# Designing a minibinder for Sigma-70 region 4

The target is Sigma-70, region 4: MSDNNYRKTEGILYNYIDIKTEIKNTEIDIQELKAEYEGVSGISYEERSTPTNKFNSSVENELLRKENLIKKLIREKDSKQRLINKIDNALEPLDEIERKIIEYRCIRGYGWTKVGVMLNMDGDYCGRIKRKVINKIAPNIWIKEKFID

The starting binder is: NELEEKARRLRRKLRKLSPEERRRLRGRFYAKVFFVDDYLEEDGGEDAEEELREILELLEVFDDEDD

Structure prediction before any mutation:
Amino acid sequence: MSDNNYRKTEGILYNYIDIKTEIKNTEIDIQELKAEYEGVSGISYEERSTPTNKFNSSVENELLRKENLIKKLIREKDSKQRLINKIDNALEPLDEIERKIIEYRCIRGYGWTKVGVMLNMDGDYCGRIKRKVINKIAPNIWIKEKFID
Amino acid sequence: NELEEKARRLRRKLRKLSPEERRRLRGRFYAKVFFVDDYLEEDGGEDAEEELREILELLEVFDDEDD
């Protein structure tokens, strides 16, 4: 199934805007959780000087849970940002027509008739360009393979 | 079991979607493969391996519906 990199690349392009939005929203969530974590940490610092296992264990569990959630969100955001960065880098060397075809067809989701009208080009020819572009950029995105080999 | 139930729900959803909506949803699963594979490289947890295996099996539902 590693030969399916065309479909993989096409698919992530269709979701490009949604992924970028998710990155922004996740960053907001991370900042809100960090503010909550610092508030809890401030309270727990003073109470950690108390020699009671019951109270210290409860506060430590809450701090650990919040820290793990923040780490998870950062990792998720960073992975999405890496994918977006790879897409952006792959699109950078494309000429103007190639970029517009990818933008209109894959990112905005327009049908081939509309793409052809907007570019004053034959829709079938635009489709051939899209196929060549996606095959050209796919190796820049899918260079790591684990299960799918 | 739980994976089989997820596959059944996905099949029902796909039957209601247009071909373009199916391609977009399939693309979302491919994006998840990228994200989980990225996690495996950094952390390598058994949860990430199981999640990747699950996503790959659910992707086969899309191939079945295209037949």

All structures and binding effects here come from computation, not measurement.

## Candidate 1

Problem: True or false: a binder with tryptophan in place of Arg23, glutamine in place of Gly27 and serine in place of Phe35 would outperform the starting baseline.

Solution: False, the two are predicted to tie. On the binder's second helix, Trp23 and Gln27 both reach target Glu10 and Tyr14, but Ser35 gives up phenylalanine's packing against target Ile19, Ser79, Lys80 and Leu83. The binder shifts, and the gains may simply offset the losses.

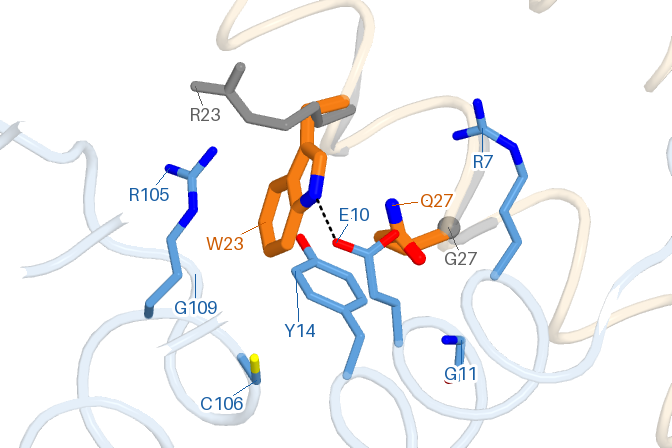
Trp23 and Gly27's replacement Gln27 near target Glu10 and Tyr14, with the old binder overlaid on the new pose (old side chains gray, new orange, target residues blue). Dashes in these pictures mark polar contacts in a single prediction; only those that persist from model to model count as bonds in the text.

## Candidate 2

Problem: How would phenylalanine in place of Tyr30 and tyrosine in place of Phe34 change the binder's engagement?

Solution: Predicted engagement is about the same. Either ring at position 30 rests against target Arg7 and Lys8. Tyr34 keeps the packing on target Leu83 and Trp142 and hydrogen-bonds to Lys86, so these aromatic swaps appear tolerable here.

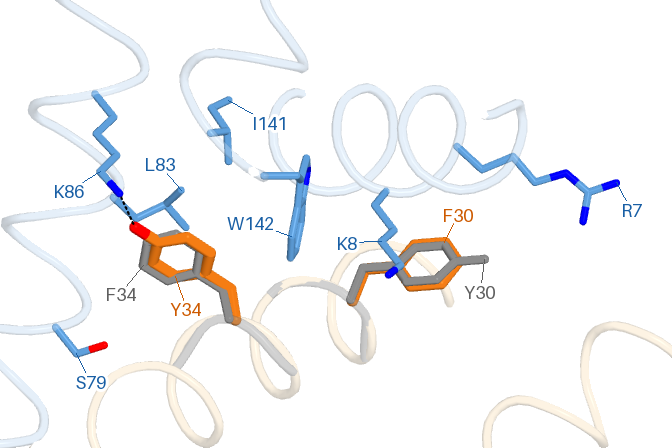
The Phe30 and Tyr34 mutations beside target Arg7, Lys8, Leu83 and Lys86.

## Candidate 3

Problem: Tighter or looser binding with tyrosine in place of Glu20, arginine in place of Tyr30 and histidine in place of Leu56?

Solution: Far looser, by prediction, with no reliable bound structure. Arg30 would bring positive charge to where a ring lay against target Arg7 and Lys8, which could repel it. Leu56, on the binder's third helix, has no stable target contact but might support the fold.

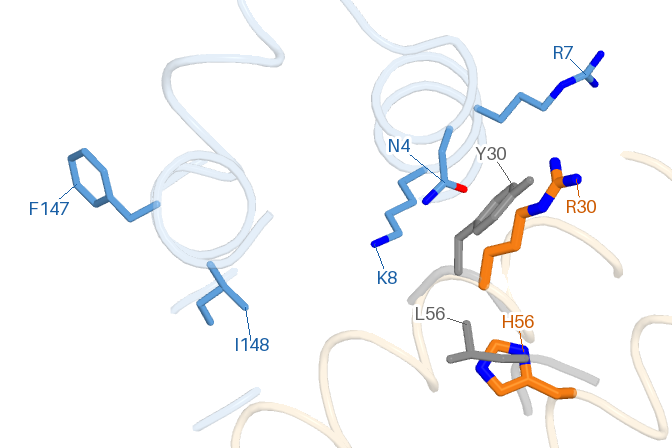
The Arg30 and His56 mutations with target Arg7, Lys8 and Ile148.

## Candidate 4

Problem: Do leucine in place of Arg26, tryptophan in place of Glu41 and glutamate in place of Asp43 reduce binding?

Solution: Yes, predicted binding falls sharply. The candidate cannot be placed with confidence, so its contacts are unknown. One possible cost is that tryptophan cannot reproduce Glu41's salt bridge to target Lys144.

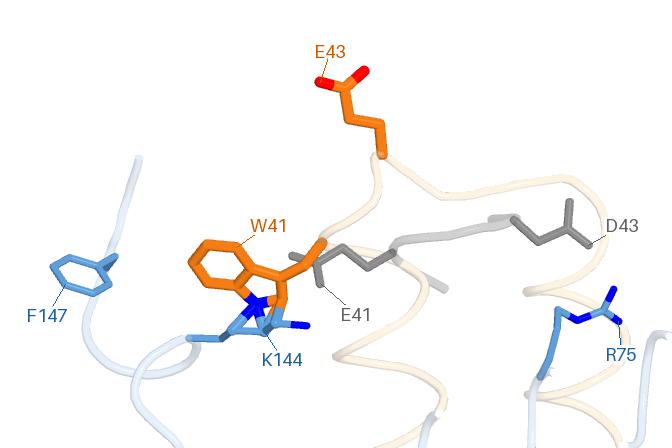
The Trp41 and Glu43 mutations with target Arg75, Lys144 and Phe147.

## Candidate 5

Problem: True or false: glutamate in place of Arg23, arginine in place of Asp37 and glutamate in place of Tyr39 change binding very little.

Solution: False; predicted binding improves greatly, and this becomes the baseline. All three sit on the second helix. Glu23 removes a positive charge near target Arg105 and lies against target Tyr14, which may help. Yet Glu23 and Arg37 meet like charges at target Glu10 and Lys8, respectively, and Glu39 loses tyrosine's packing on target Arg75 and Glu76. The contacts don't fully explain the gain.

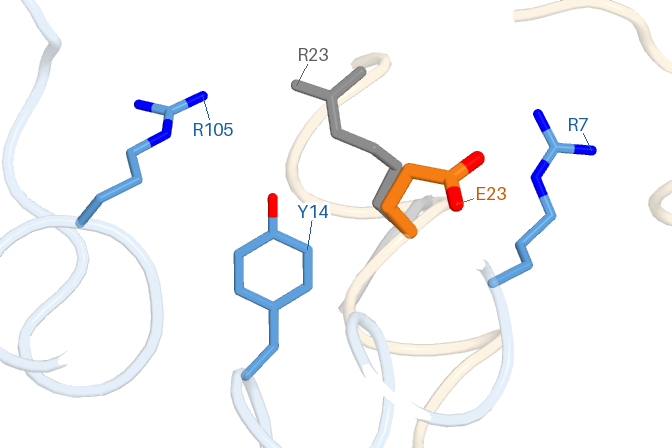
The Glu23 mutation among target Arg7, Tyr14 and Arg105.

## Candidate 6

Problem: Do leucine in place of Phe35, lysine in place of Glu41 and serine in place of Glu42 raise, lower or preserve binding?

Solution: They lower predicted binding steeply. Leu35 retains most of phenylalanine's neighbors but no longer reaches target Ile19. The charge reversal at position 41 removes the salt bridge to target Lys144. Either loss could contribute.

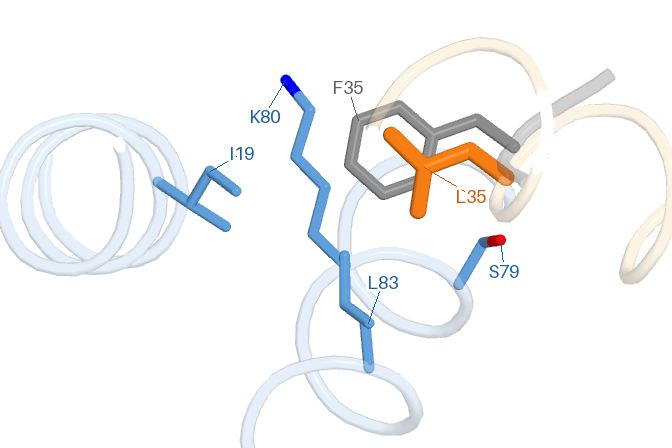
The Leu35 mutation with target Ile19, Ser79, Lys80 and Leu83.

## Candidate 7

Problem: True or false: proline in place of Glu23, asparagine in place of Arg26 and methionine in place of Arg28 would beat the baseline.

Solution: False, this candidate is expected to underperform. Met28 forfeits a salt bridge to target Glu22, and Asn26 only grazes target Arg7, where arginine packed. Pro23 still meets target Tyr14, although proline can strain a helix.

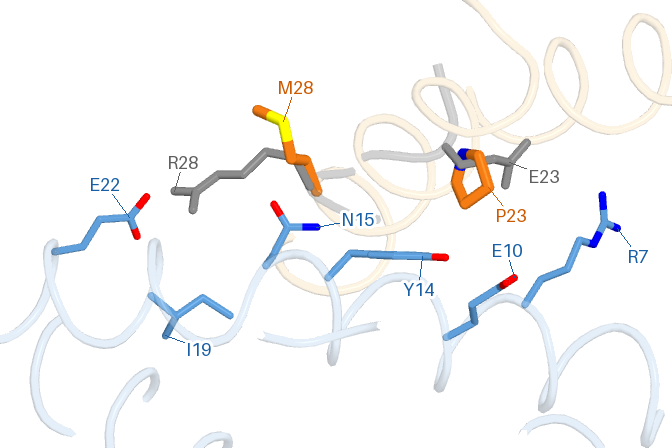
The Pro23 and Met28 mutations near target Glu10, Tyr14, Asn15 and Glu22.

## Candidate 8

Problem: How would glutamate in place of Arg26, leucine in place of Ala31 and asparagine in place of Asp38 change engagement?

Solution: They greatly weaken modelled engagement. Neutral Asn38 loses aspartate's salt bridge to target Arg82 and hydrogen bond to target Ser79, while Glu26 scarcely reaches target Arg7. Leu31 adds packing on target Ile12, Asn15 and Ile19, but binder Phe34 loses touch with target Arg82 and Lys86.

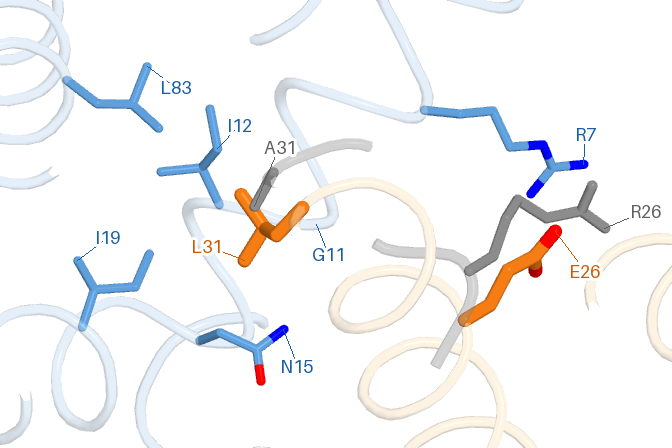
The Glu26 and Leu31 mutations with target Arg7, Ile12, Asn15 and Ile19.

## Candidate 9

Problem: Tighter or looser with tyrosine in place of Arg26, methionine in place of Phe34 and glutamate in place of Asp38?

Solution: Much looser, as computed. Tyr26 still leans on target Arg7, but Met34 loses the ring's contacts with target Arg82 and Lys86. Glu38 keeps both polar bonds yet no longer nestles against target Ser79. Shape may matter here as well as charge.

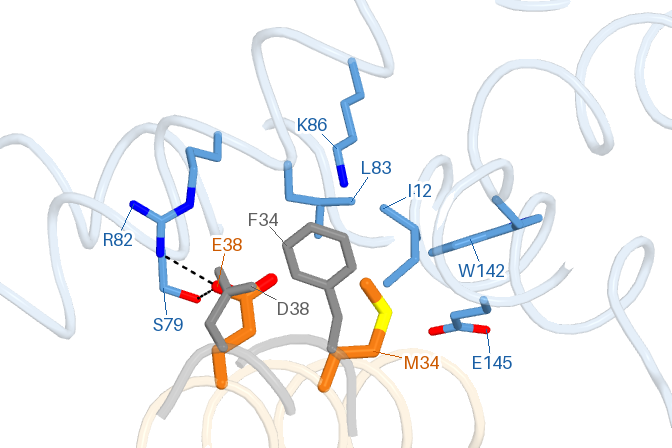
The Met34 and Glu38 mutations beside target Ser79, Arg82, Leu83 and Trp142.

## Candidate 10

Problem: Do arginine in place of Gly27 and glycine in place of Arg28 reduce binding?

Solution: Yes, the predicted drop is large, and no dependable pose emerges. Gly28 cannot form the salt bridge to target Glu22 and may loosen the helix. Arg27 might fit poorly near target Gly11, though candidate 1 tied with glutamine there.

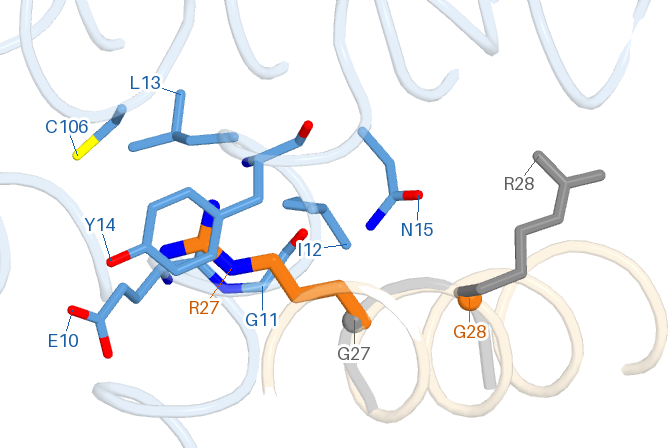
The Arg27 and Gly28 mutations, overlaid on the earlier design's pose, near target Gly11, Ile12 and Asn15.

## Candidate 11

Problem: True or false: glutamine in place of Arg24 and glycine in place of Arg26 make little difference to binding.

Solution: False; predicted binding deteriorates badly, and the bound arrangement is uncertain. In the baseline, Arg24 hydrogen-bonds with target Tyr14 and Asn15, and Arg26 lies along target Arg7. Disturbing those contacts, or putting flexible glycine in the helix, could be responsible.

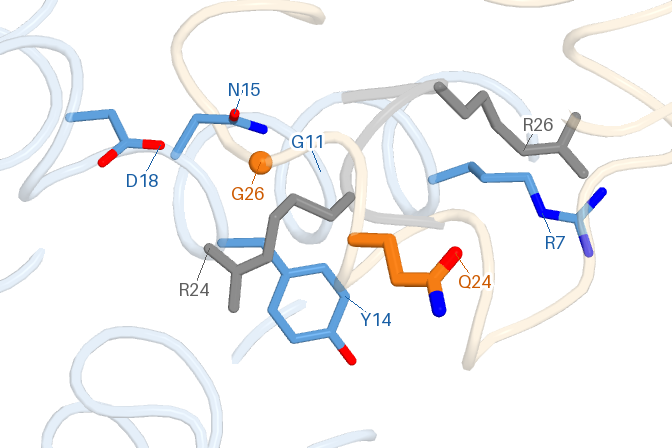
The Gln24 and Gly26 mutations, overlaid on the earlier design's pose, near target Arg7, Tyr14 and Asn15.

## Candidate 12

Problem: Do histidine in place of Arg37 and serine in place of Glu41 raise, lower or preserve binding?

Solution: They lower it in the prediction. His37 removes a like-charge pairing with target Lys8 but only brushes target Lys144. Short, neutral Ser41 loses both the packing and the salt bridge with Lys144, a plausible cost given candidates 4 and 6.

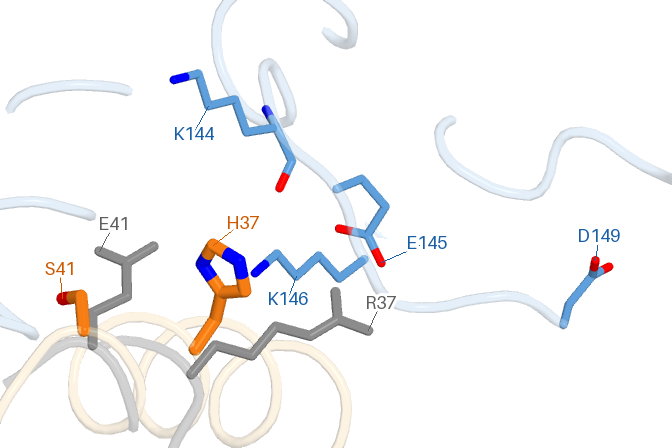
The His37 and Ser41 mutations with target Lys144, Lys146 and Asp149.

## Candidate 13

Problem: True or false: phenylalanine in place of Tyr30 and tyrosine in place of Phe34 would outperform the current baseline.

Solution: False, the pair that tied earlier is now predicted to underperform. In this baseline, Tyr30 hydrogen-bonds to target Asn4, which phenylalanine cannot do without a hydroxyl. Tyr34 gains a hydrogen bond to target Lys86 but loses packing on target Arg82. The same mutations seem to cost more when there are more contacts to lose.

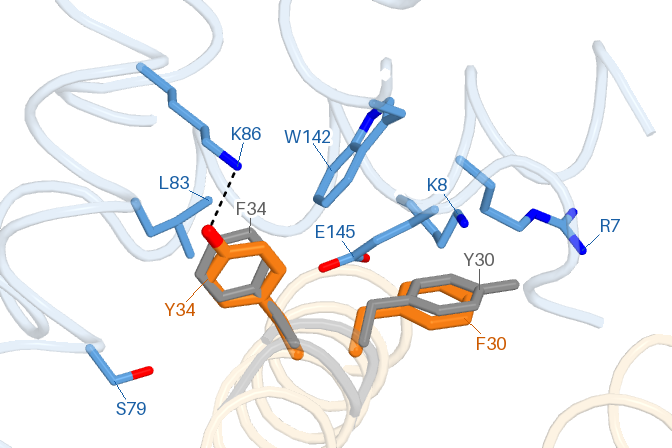
The Phe30 and Tyr34 mutations near target Arg7, Lys8, Lys86 and Trp142.

## Candidate 14

Problem: How would methionine in place of Glu20 and lysine in place of Arg24 change engagement?

Solution: They strengthen predicted engagement, and both join the baseline. Early in the second helix, Glu20 hardly reached target Arg105, whereas nonpolar Met20 settles against target Tyr14, Arg105 and Gly109. Lys24 trades a hydrogen bond to the backbone of target Tyr14 for packing on that residue and a salt bridge to target Asp18. Either mutation, or both, may supply the gain.

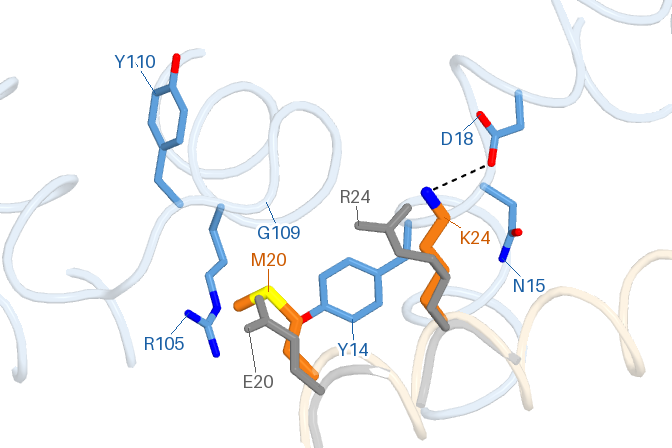
The Met20 and Lys24 mutations with target Tyr14, Asp18, Arg105 and Gly109.

## Candidate 15

Problem: Tighter or looser with tyrosine in place of Phe34 and isoleucine in place of Phe35?

Solution: Neither, really, according to the prediction. Tyr34 again gives up target Arg82 and hydrogen-bonds to target Lys86. Ile35 leaves target Ile19 and Leu83, but keeps Ser79 and Lys80 and adds Glu76, apparently a fair exchange overall.

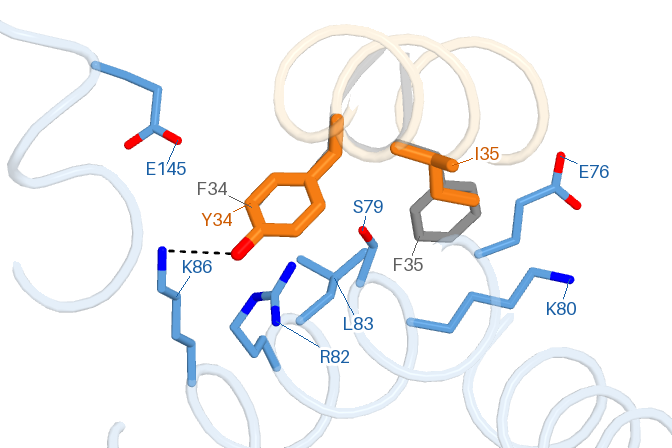
The Tyr34 and Ile35 mutations beside target Glu76, Lys80, Leu83 and Lys86.

## Candidate 16

Problem: Do tyrosine in place of Phe34, glutamate in place of Asp43 and glutamate in place of Asp64 reduce binding?

Solution: No, predicted binding holds, and the baseline stays. Tyr34 maintains ring contact with target Leu83 and Trp142, and either acid at position 43 pairs with target Arg75. Position 64, on the third helix, makes no lasting contact before or after.

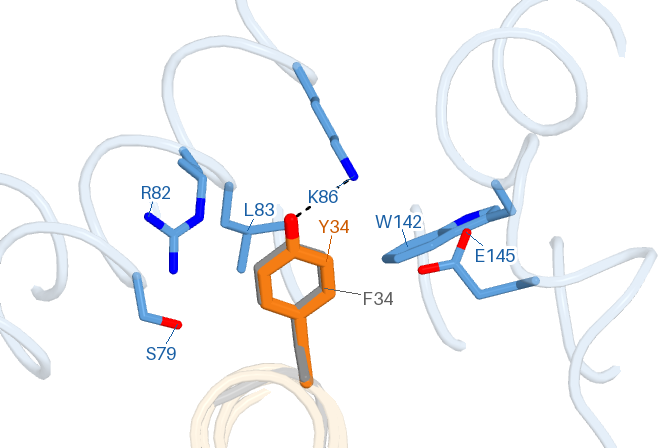
The Tyr34 mutation among target Arg82, Leu83, Lys86 and Trp142.

## Candidate 17

Problem: True or false: leucine in place of Ala31 and glutamate in place of Asp43 change binding very little.

Solution: False; computed binding deteriorates. Glu43 keeps the salt bridge to target Arg75. Leu31 presses on target Ile12 and Ile19, which alanine only skimmed, but binder Phe34 loses target Arg82 and Lys86, and binder Phe35 loses target Leu83. The added bulk may lever those rings away.

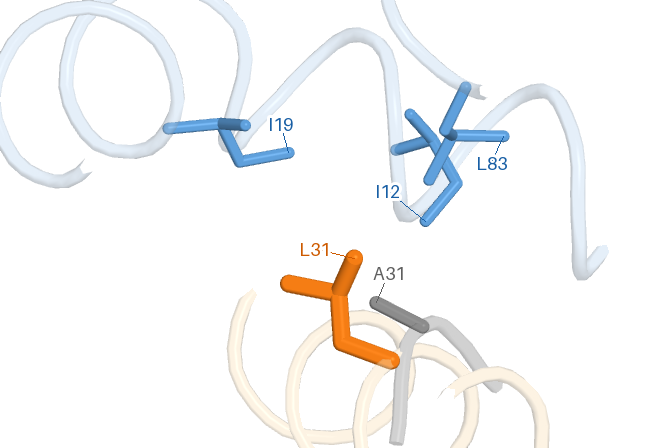
The Leu31 mutation facing target Ile12, Ile19 and Leu83.

## Candidate 18

Problem: Do alanine in place of Glu5, leucine in place of Ala31 and tyrosine in place of Leu56 raise, lower or preserve binding?

Solution: They are expected to lower it. Positions 5 and 56, on the first and third helices, have no consistent target contact. Leu31 again meets target Ile12 and Ile19 while binder Phe34 loses the same two partners, which supports the crowding interpretation.

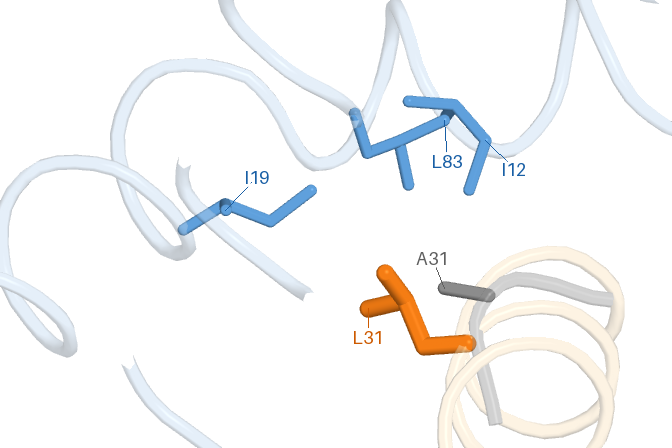
The Leu31 mutation with target Ile12, Ile19 and Leu83.

## Candidate 19

Problem: True or false: glutamine in place of Arg28 and valine in place of Ala31 would outperform the baseline.

Solution: False, predicted binding is weaker. Gln28 exchanges the salt bridge to target Glu22 for a hydrogen bond to target Asn15. Val31 reaches target Ile19, Lys80 and Leu83, while binder Phe35 loses the latter two. Lost charge and crowding are both plausible causes.

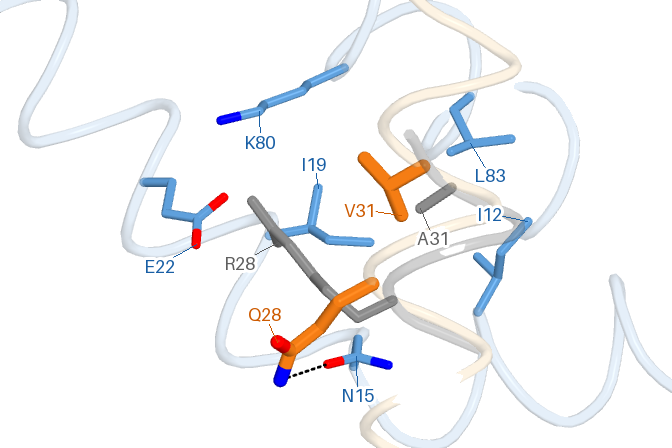
The Gln28 and Val31 mutations near target Asn15, Ile19, Glu22 and Leu83.

## What the predictions favor

The best design is candidate 14, which combines Glu23, Arg37 and Glu39 with Met20 and Lys24, and is predicted to bind far better than the start.

Its sequence is: NELEEKARRLRRKLRKLSPMEREKLRGRFYAKVFFVRDELEEDGGEDAEEELREILELLEVFDDEDD

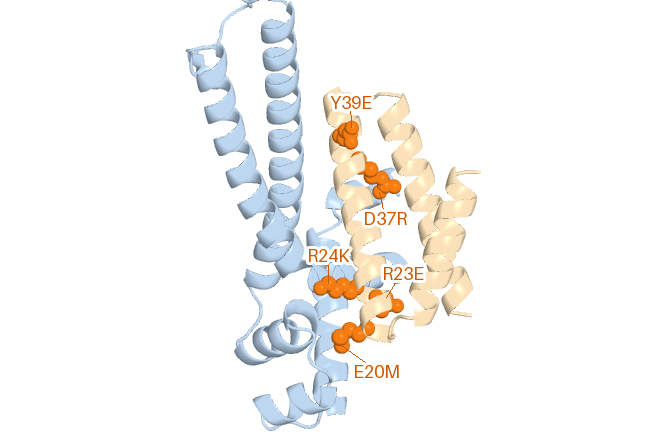
The final complex, with the target pale blue, the binder pale orange and side chains that differ from the start as orange spheres.

The predictions favor an interface carried by the binder's second helix, with large, mostly nonpolar side chains at its center. Tyr30 lies on target Arg7, Lys8 and Ile12 and hydrogen-bonds to target Asn4. Position 34 suits an aromatic ring against target Leu83 and Trp142, with tyrosine often tolerated. Phe35 covers target Ile19 and Leu83, though candidates with other residues there can tie.

Around this center, the favored binder has methionine at 20 and lysine at 24, both against target Tyr14, and glutamate instead of arginine at 23. Opposite charges line the helix: binder Lys24, Arg28 and Arg37 pair with target Asp18, Glu22 and Asp149, while binder Asp38, Glu41 and either acid at 43 pair with target Arg82, Lys144 and Arg75.

The predictions argue against enlarging binder Ala31, where new contacts seem to come at the neighboring rings' expense, and against replacing binder Arg26, Arg28, Asp38 or Glu41. Every candidate that does so is predicted to bind worse, although each carries other mutations too, so these preferences remain inferences.